The target is the elongation factor SelB fourth winged-helix domain-containing protein from a Chloroflexota bacterium.

Target sequence: MRVSDGVAFTTDAYREMAERVSAHIRANGSVTLAEVRDILSTSRKYSQALLEHMDAERITRRVGDARVLRRG

Starting nanobody, numbered sequentially along the chain: QVQLVESGGGLVQAGGSLRLSCAASGYTFSSYHSGWFRQAPGKEREGVAAMHATMNIPLYADSVKGRFTISRDKGKNTVYLQMDSLKPEDTATYYCAASSLVTLDNNADHWGQGTQVTVSS

A model of the two together, with the target as the first chain:
């Protein structure tokens, strides 16, 4: 999973991060970009790239400044 | 006081392998994430690989993906960079870094002194 020009997480790393973000949403209803940065200890840029990738895979969807899980 | 000591550098022929080690002391491993950076003569220092302190979420520069593997010894303050299929372009001083963020941006809180890797054709 690419997060910057010339920089990428491995496929297994993406799966781990996506599961941790999804678990947070299940527990709290939603996740913000700031919360993803704290969960993963990554930059705003890398956190944004992760959430956009999860949206593209239809795992999450954007609601205002937050993401929620997409059912189905 | 945070100390990072790299080892494992040297001279190797193209196509060969080296394993770099970074021994860390003076902090709890959960407080800092690990990174490897390199600097060739006349170039800016660049991020090579990074790893979260407790999660298995490795990050790589495209130039080394599939050839280099960052890892850490479970329960120890040691991080490794396994470098396979080495190319002359990998010739550089390699630095271990400790950071509050998992990133390849050239911005870390602590740096080692560096170890030289030279790859001959």
């Amino acid at each position: 999973m690419r997060v910057s020009d010339g920089v990428a997480f491995t496929t297994d790393a993406y799966r781990e991060m996506a599961e941790r973000v999804s678990a947070h949403i299940r527990a709290n209803g939603s996740v913000t970009l700031a919360e993803v940065r704290d969960i993963l200890s990554t930059s705003r840029k890398y956190s944004q790239a992760l959430l956009e990738h999860m949206d593209a895979e239809r795992i999450t969807r954007r609601v205002g400044d937050a993401r929620v899980l997409r059912r189905g | 006081q945070v100390q990072l000591v790299e080892s494992g550098g040297g001279l190797v022929q193209a196509g060969g392998s080296l394993r770099l080690s970074c021994a860390a002391s003076g902090y709890t491993f959960s407080s800092y994430h690990s990174g490897w950076f390199r600097q060739a003569p006349g170039k800016e220092r660049e991020g090579v690989a990074a790893m979260h302190a407790t999660m298995n979420i490795p990050l790589y520069a495209d130039s080394v993906k599939g050839r280099f593997t960052i890892s850490r010894d479970k329960g120890k303050n040691t991080v490794y960079l396994q470098m396979d299929s080495l190319k002359p372009e990998d010739t550089a001083t390699y630095y271990c870094a400790a950071s509050s963020l998992v990133t390849l941006d050239n911005n870390a809180d602590h740096w080692g002194q560096g170890t030289q890797v030279t790859v001959s054709s």

All structures and changes in binding described here are computed predictions, not measurements.

The first step made Met55Phe/Pro58Ala in the binder's CDR2. Met55 had rested against the target's Arg20 and Leu40, and Pro58 had shared a backbone hydrogen bond with Thr10. The variant was predicted to bind better and became the running best. Phe55 kept Arg20 but left Leu40, and Ala58 preserved the bond. Elsewhere, binder Ile57 reached target Phe9, Leu101 reached Ser41, and Asp105 formed a salt bridge with Lys45. The loops may have settled more snugly, though neither change could be credited alone.

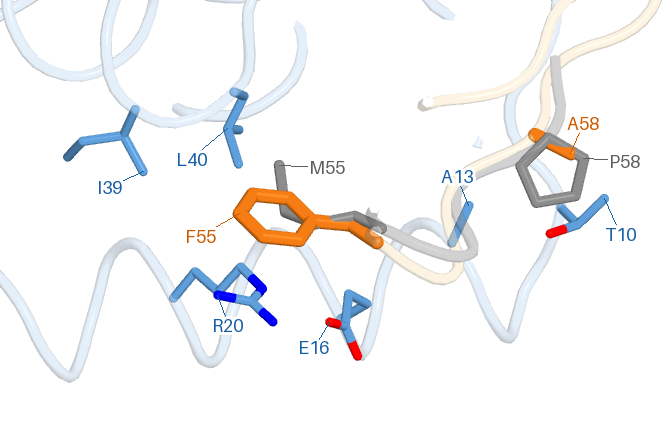
Met55Phe/Pro58Ala near target Thr10, Arg20 and Leu40, with old side chains gray, new ones orange and target residues blue. Each close-up shows one of several predicted models, with close polar atoms joined by dashes; the text follows the consensus of the predictions, so the two can differ.

Step 2 tried Phe55Ser/Ile57Leu/Ser99Leu/Val102Trp. Phe55 had touched target Arg20, and Ile57 had nestled among Phe9, Ala13, Glu16 and Met17. In CDR3, Ser99 had no lasting partner, while Val102 bonded backbone to backbone with target Ser41. The predicted loss was large, and no reliable complex emerged. Reduced packing at 55 or crowding by tryptophan could have been responsible.

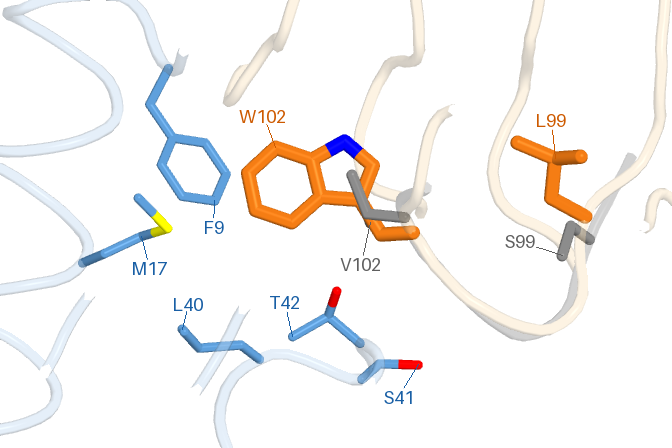
Val102Trp and Ser99Leu near target Phe9, Leu40 and Ser41.

Step 3, Ile57Arg/Leu59Phe, altered that same isoleucine and a leucine lying against target Val7, Phe9 and Tyr46. This design was predicted to bind far worse, and its placement was uncertain. A charge and a larger ring probably fitted poorly on this largely nonpolar surface.

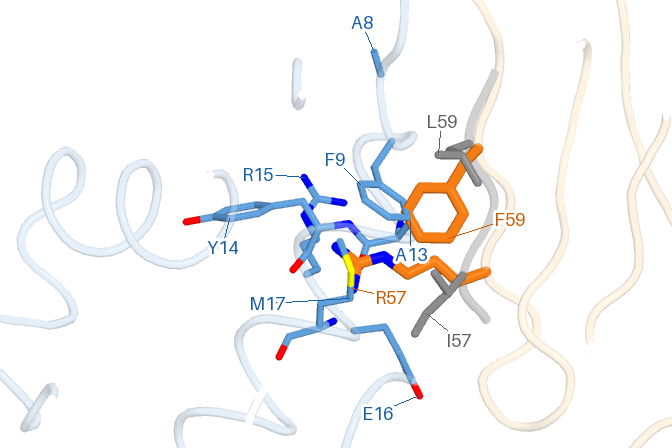
Ile57Arg/Leu59Phe laid onto the earlier pose, near target Phe9, Ala13 and Met17.

Step 4 made Thr103Asp/Leu104Ile in CDR3. Thr103 had only grazed target Tyr46, while Leu104 had touched Val7 and bonded to Tyr46 through its backbone. The predicted effect was positive, making this the running best. Ile104 kept leucine's contacts, and Asp103 lay against Tyr46 and hydrogen-bonded to both it and Ser43. Binder Asp105 gave up Lys45 but gained bonds to Ser4 and Tyr46, while Leu59 slipped off Val7. A carboxylate readily accepts hydrogen bonds from hydroxyls, which plausibly helped, although aspartate was not tested alone.

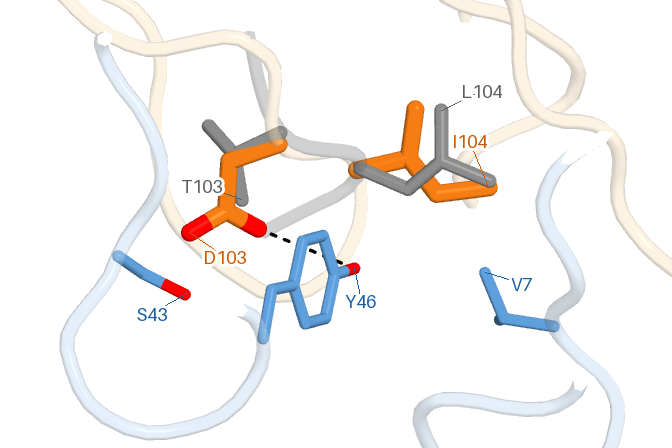
Thr103Asp/Leu104Ile with target Val7, Ser43 and Tyr46.

Step 5, Ala58Pro/Asp103Ser, changed the binder residues bonded to target Thr10 and to Ser43 and Tyr46, respectively. A large predicted loss followed, with no dependable binding geometry. Serine may have been too short to replace aspartate's bonds. Proline had been accommodated in the starting design, so it was unlikely to be the whole explanation.

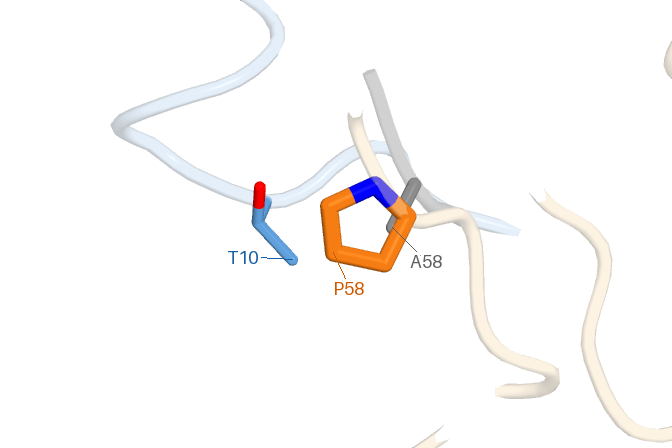
Ala58Pro laid onto the earlier pose, beside target Thr10.

In step 6, Phe55Ser/Asn56Gly replaced the ring against target Arg20 and an asparagine that brushed Asp12, Ala13 and Glu16. The variant was predicted to bind much worse and could not be placed reliably. The smaller residues probably covered less of the target's helix, and glycine may have loosened CDR2.

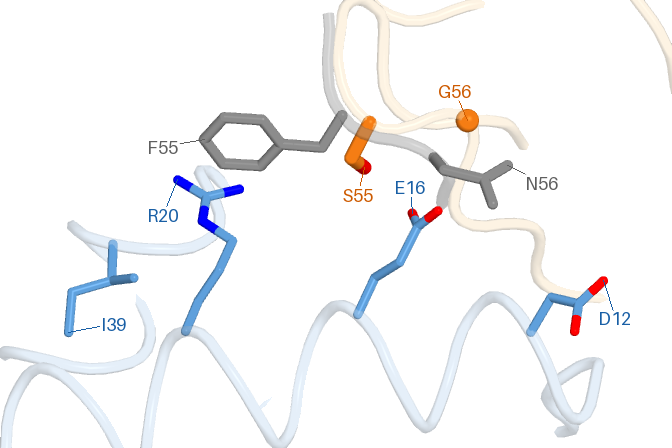
Phe55Ser/Asn56Gly near target Asp12, Glu16 and Arg20.

Step 7 introduced Leu59Phe/Asp103Tyr. Leu59 had touched target Phe9 and Tyr46, and Asp103 had bonded to Ser43 and Tyr46. The predicted effect was strongly negative, leaving the complex unresolved. Two added rings may have crowded the space around Tyr46.

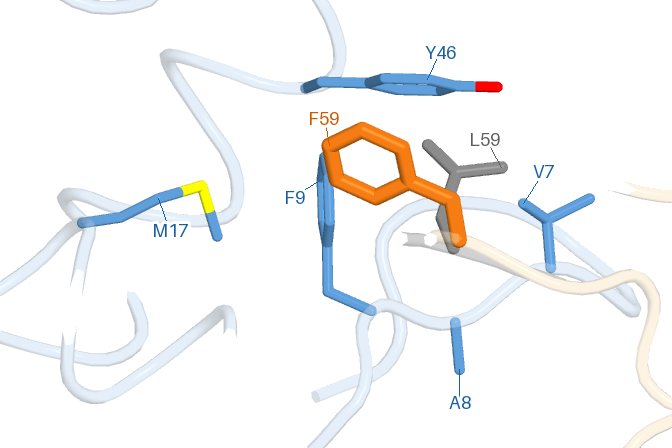
Leu59Phe laid onto the earlier pose, near target Val7, Phe9 and Tyr46.

Step 8 combined Ala53Ser/Phe55Met/Ala58Ile/Asp103Thr. Ala53 had no stable contact, while the others met target Arg20, Thr10, and Ser43 with Tyr46, respectively. The result was a large predicted loss. Met55 regained Leu40 and Ile58 added packing against Thr10, but Thr103 bonded only to Tyr46. Binder His33 also lost its hydrogen bond to Ser41, and Ile57 withdrew from Ala13 and Glu16. The added packing apparently did not make up for these disturbances.

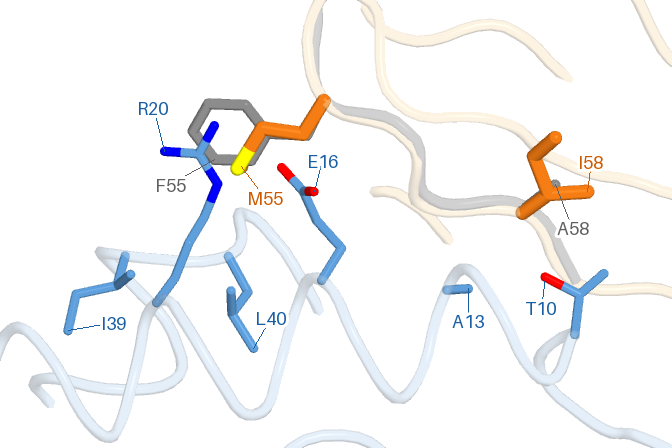
Phe55Met and Ala58Ile near target Thr10, Arg20 and Leu40.

Step 9, Phe55Arg/Ala58Pro, returned to the binder's contacts with target Arg20 and Thr10. Predicted binding was far worse, with no trustworthy arrangement of the two proteins. Repulsion between the new arginine and Arg20 was one possible cause.

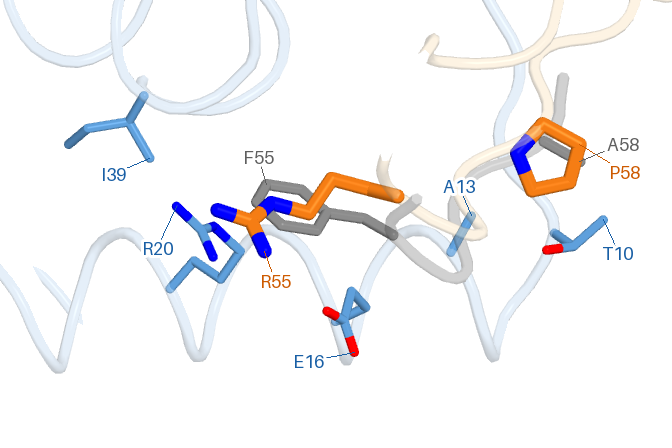
Phe55Arg/Ala58Pro near target Thr10, Glu16 and Arg20.

Step 10 made Leu59Glu/Ile104Asp, where leucine had touched target Phe9 and Tyr46, and isoleucine Val7 and Tyr46. The predicted loss was severe, and the binder found no clear position. Burying carboxylates against nonpolar groups strips them of water, which was probably costly here.

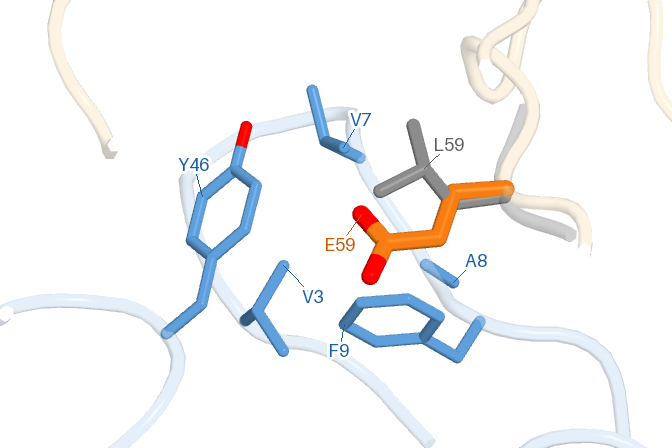
Leu59Glu laid onto the earlier pose, near target Val7, Phe9 and Tyr46.

Step 11 brought Ser31Thr/Ala53Ser/Asp105Glu/Ala108Pro. Of these binder residues, only Asp105 had steadily engaged the target, bonding to Ser4 and Tyr46. The variant was predicted to bind better and took over as the running best. Glu105 kept both partners, added packing against Val7 and restored the Lys45 salt bridge. Binder Asn56 settled against Glu16, while Ile57 left Ala13, and Leu101 and Asp103 left Ser43. Glutamate's longer reach offered a likely reason, but the other changes, though still without steady contacts, could have helped shape the loops.

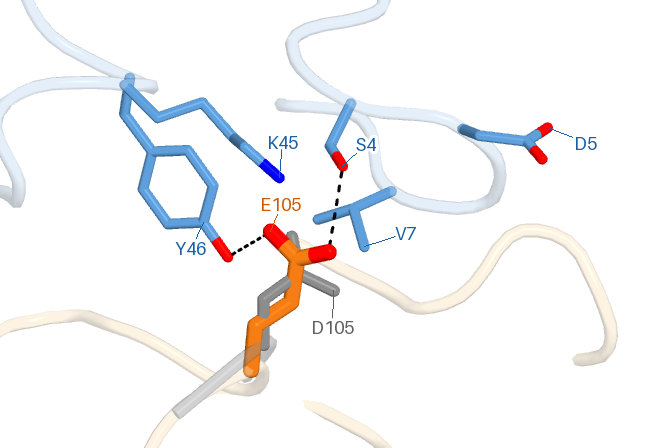
Asp105Glu with target Ser4, Val7, Lys45 and Tyr46.

Step 12 tested Ile57Val/Leu59Ile/Leu101Ile/Ile104Arg. Ile57 had covered target Phe9, Glu16 and Met17, and Leu59 had met Phe9 and Tyr46. Leu101 had rested on Ser41 and Thr42, and Ile104 on Val7. The predicted effect was sharply negative, with no credible complex. Arginine beside Val7 was the most drastic chemical change, but the reshaped nonpolar side chains may also have mattered.

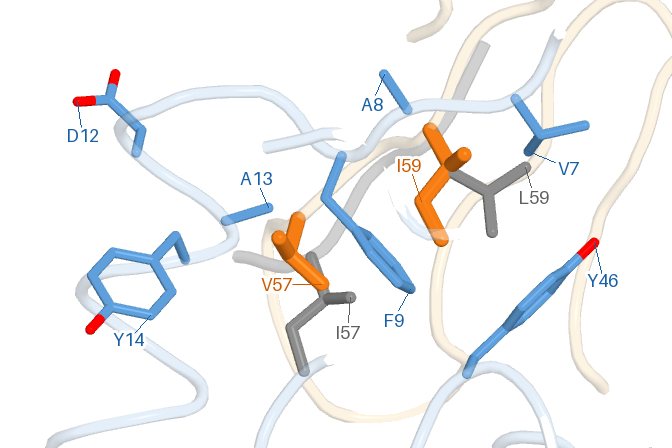
Ile57Val and Leu59Ile laid onto the earlier pose, near target Phe9, Ala13 and Tyr46.

Step 13 made Ala58Tyr/Leu101Asn/Val102Thr/Glu105Tyr. Ala58 and Val102 had backbone bonds to target Thr10 and Ser41, Leu101 lay on Ser41 and Thr42, and Glu105 linked Ser4, Val7, Lys45 and Tyr46. The design was predicted to bind much worse, and its orientation was in doubt. Tyrosine could not supply the salt bridge, and the more polar residues at 101 and 102 may have weakened packing.

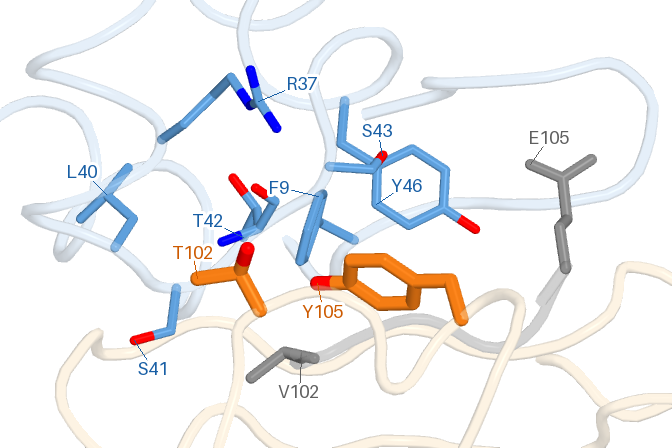
Glu105Tyr and Val102Thr laid onto the earlier pose, near target Ser41, Thr42 and Tyr46.

Step 14 paired Phe55Leu/Leu59Ile. Phe55 by then touched target Glu16 as well as Arg20, and Leu59 touched Phe9 and Tyr46. The outcome was a predicted loss, milder than the preceding one. Leu55 retained only Arg20, whereas Ile59 added Val7 and Ala8, and binder Ile57 regained Ala13. The broad ring at 55 may have been worth more than these additions, though the contacts alone did not settle it.

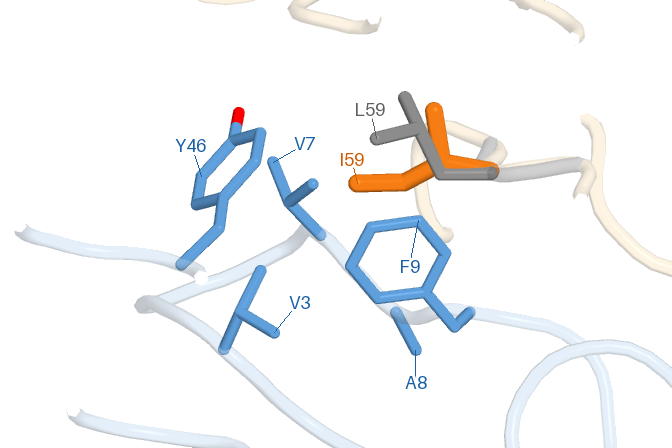
Leu59Ile with target Val7, Ala8, Phe9 and Tyr46.

Step 15 tried Phe55Leu/Asn56Met/Ser100Lys/Val102Ile. Phe55 had met target Glu16 and Arg20, and Asn56 had met Glu16. Ser100 had skimmed Ser41, to which Val102 bonded through its backbone. The variant was predicted to bind far worse. Ile102 kept that bond and Lys100 added nothing firm, while Leu55 lost Glu16, Met56 barely reached it, and binder Leu101 left Thr42. Looser packing at both sites may have outweighed the contacts that Ile57 and Leu59 recovered with target Ala13 and Val7.

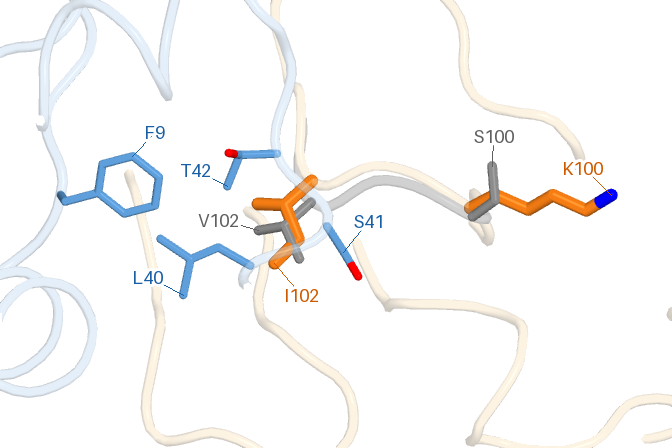
Val102Ile and Ser100Lys near target Leu40, Ser41 and Thr42.

Step 16, Ile57Arg/Ala58Pro/Leu59Ile/Val102Leu, changed the CDR2 stretch lying along target Phe9, Thr10, Glu16, Met17 and Tyr46, together with the backbone partner of Ser41. The predicted loss was large, and no convincing complex formed. Pro58 and Ile59 had each appeared in well-defined complexes, so suspicion fell more on Arg57, as in step 3, or on Leu102.

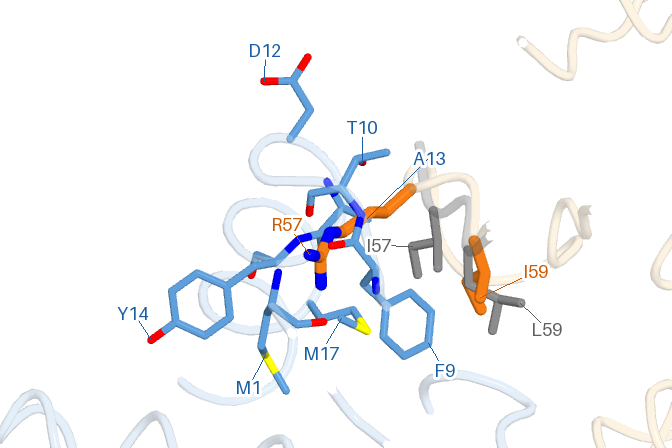
Ile57Arg and Leu59Ile laid onto the earlier pose, near target Phe9, Thr10 and Met17.

Step 17 made Leu59Arg/Ser100Phe, replacing the leucine against target Phe9 and Tyr46 and the serine at the edge of Ser41. The predicted effect was heavily negative, and the binding position was unclear. Like glutamate earlier, arginine probably suited the nonpolar site at 59 poorly, although Phe100 might also have interfered.

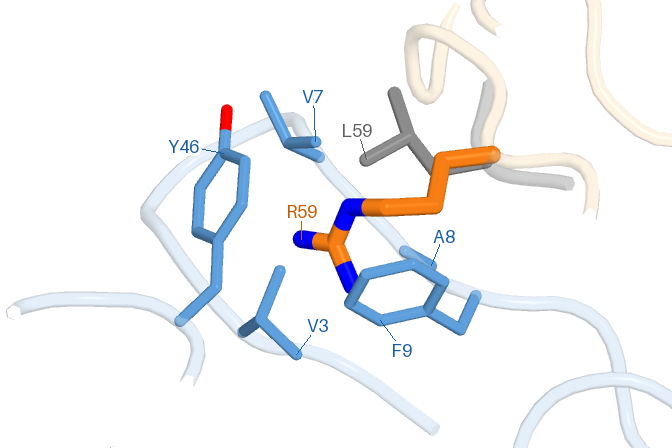
Leu59Arg laid onto the earlier pose, near target Val7, Phe9 and Tyr46.

The best design overall came from step 11 and carried forward the changes of steps 1 and 4. It had a confidently modelled interface and was predicted to bind far better than the starting nanobody.

Final sequence: QVQLVESGGGLVQAGGSLRLSCAASGYTFSTYHSGWFRQAPGKEREGVAAMHSTFNIALYADSVKGRFTISRDKGKNTVYLQMDSLKPEDTATYYCAASSLVDIENNPDHWGQGTQVTVSS

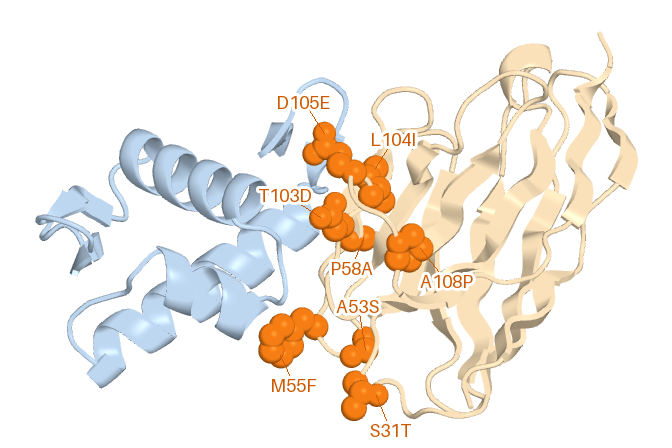
The final complex, with the target pale blue, the binder pale orange and side chains that differ from the start as orange spheres.

For this target, the predictions favored a nonpolar center bordered by polar contacts. The center called for medium aliphatic side chains on the binder: Ile57 against target Phe9, Glu16 and Met17, Leu59 against Phe9 and Tyr46, and Ile104 against Val7. Beside them, the preferred designs had aromatic Phe55 over target Glu16 and Arg20, and Leu101 over Ser41 and Thr42. Acidic residues were favored at 103 and 105, where they bonded to target Tyr46 and where the longer Glu105 also linked Ser4 and Lys45.

Backbone bonds from binder Ala58, Tyr60, Asp62 and Val102 to target Thr10, Ala8, Gly6 and Ser41 appeared worth preserving, as did the bond from binder His33 to Ser41 and the salt bridge from Asp62 to Arg2. The predictions argued against charges at 57, 59 or 104, a ring at 59, a small or basic residue at 55, and removal of the acids at 103 and 105. Because every step combined changes, these preferences remain inferences about individual positions.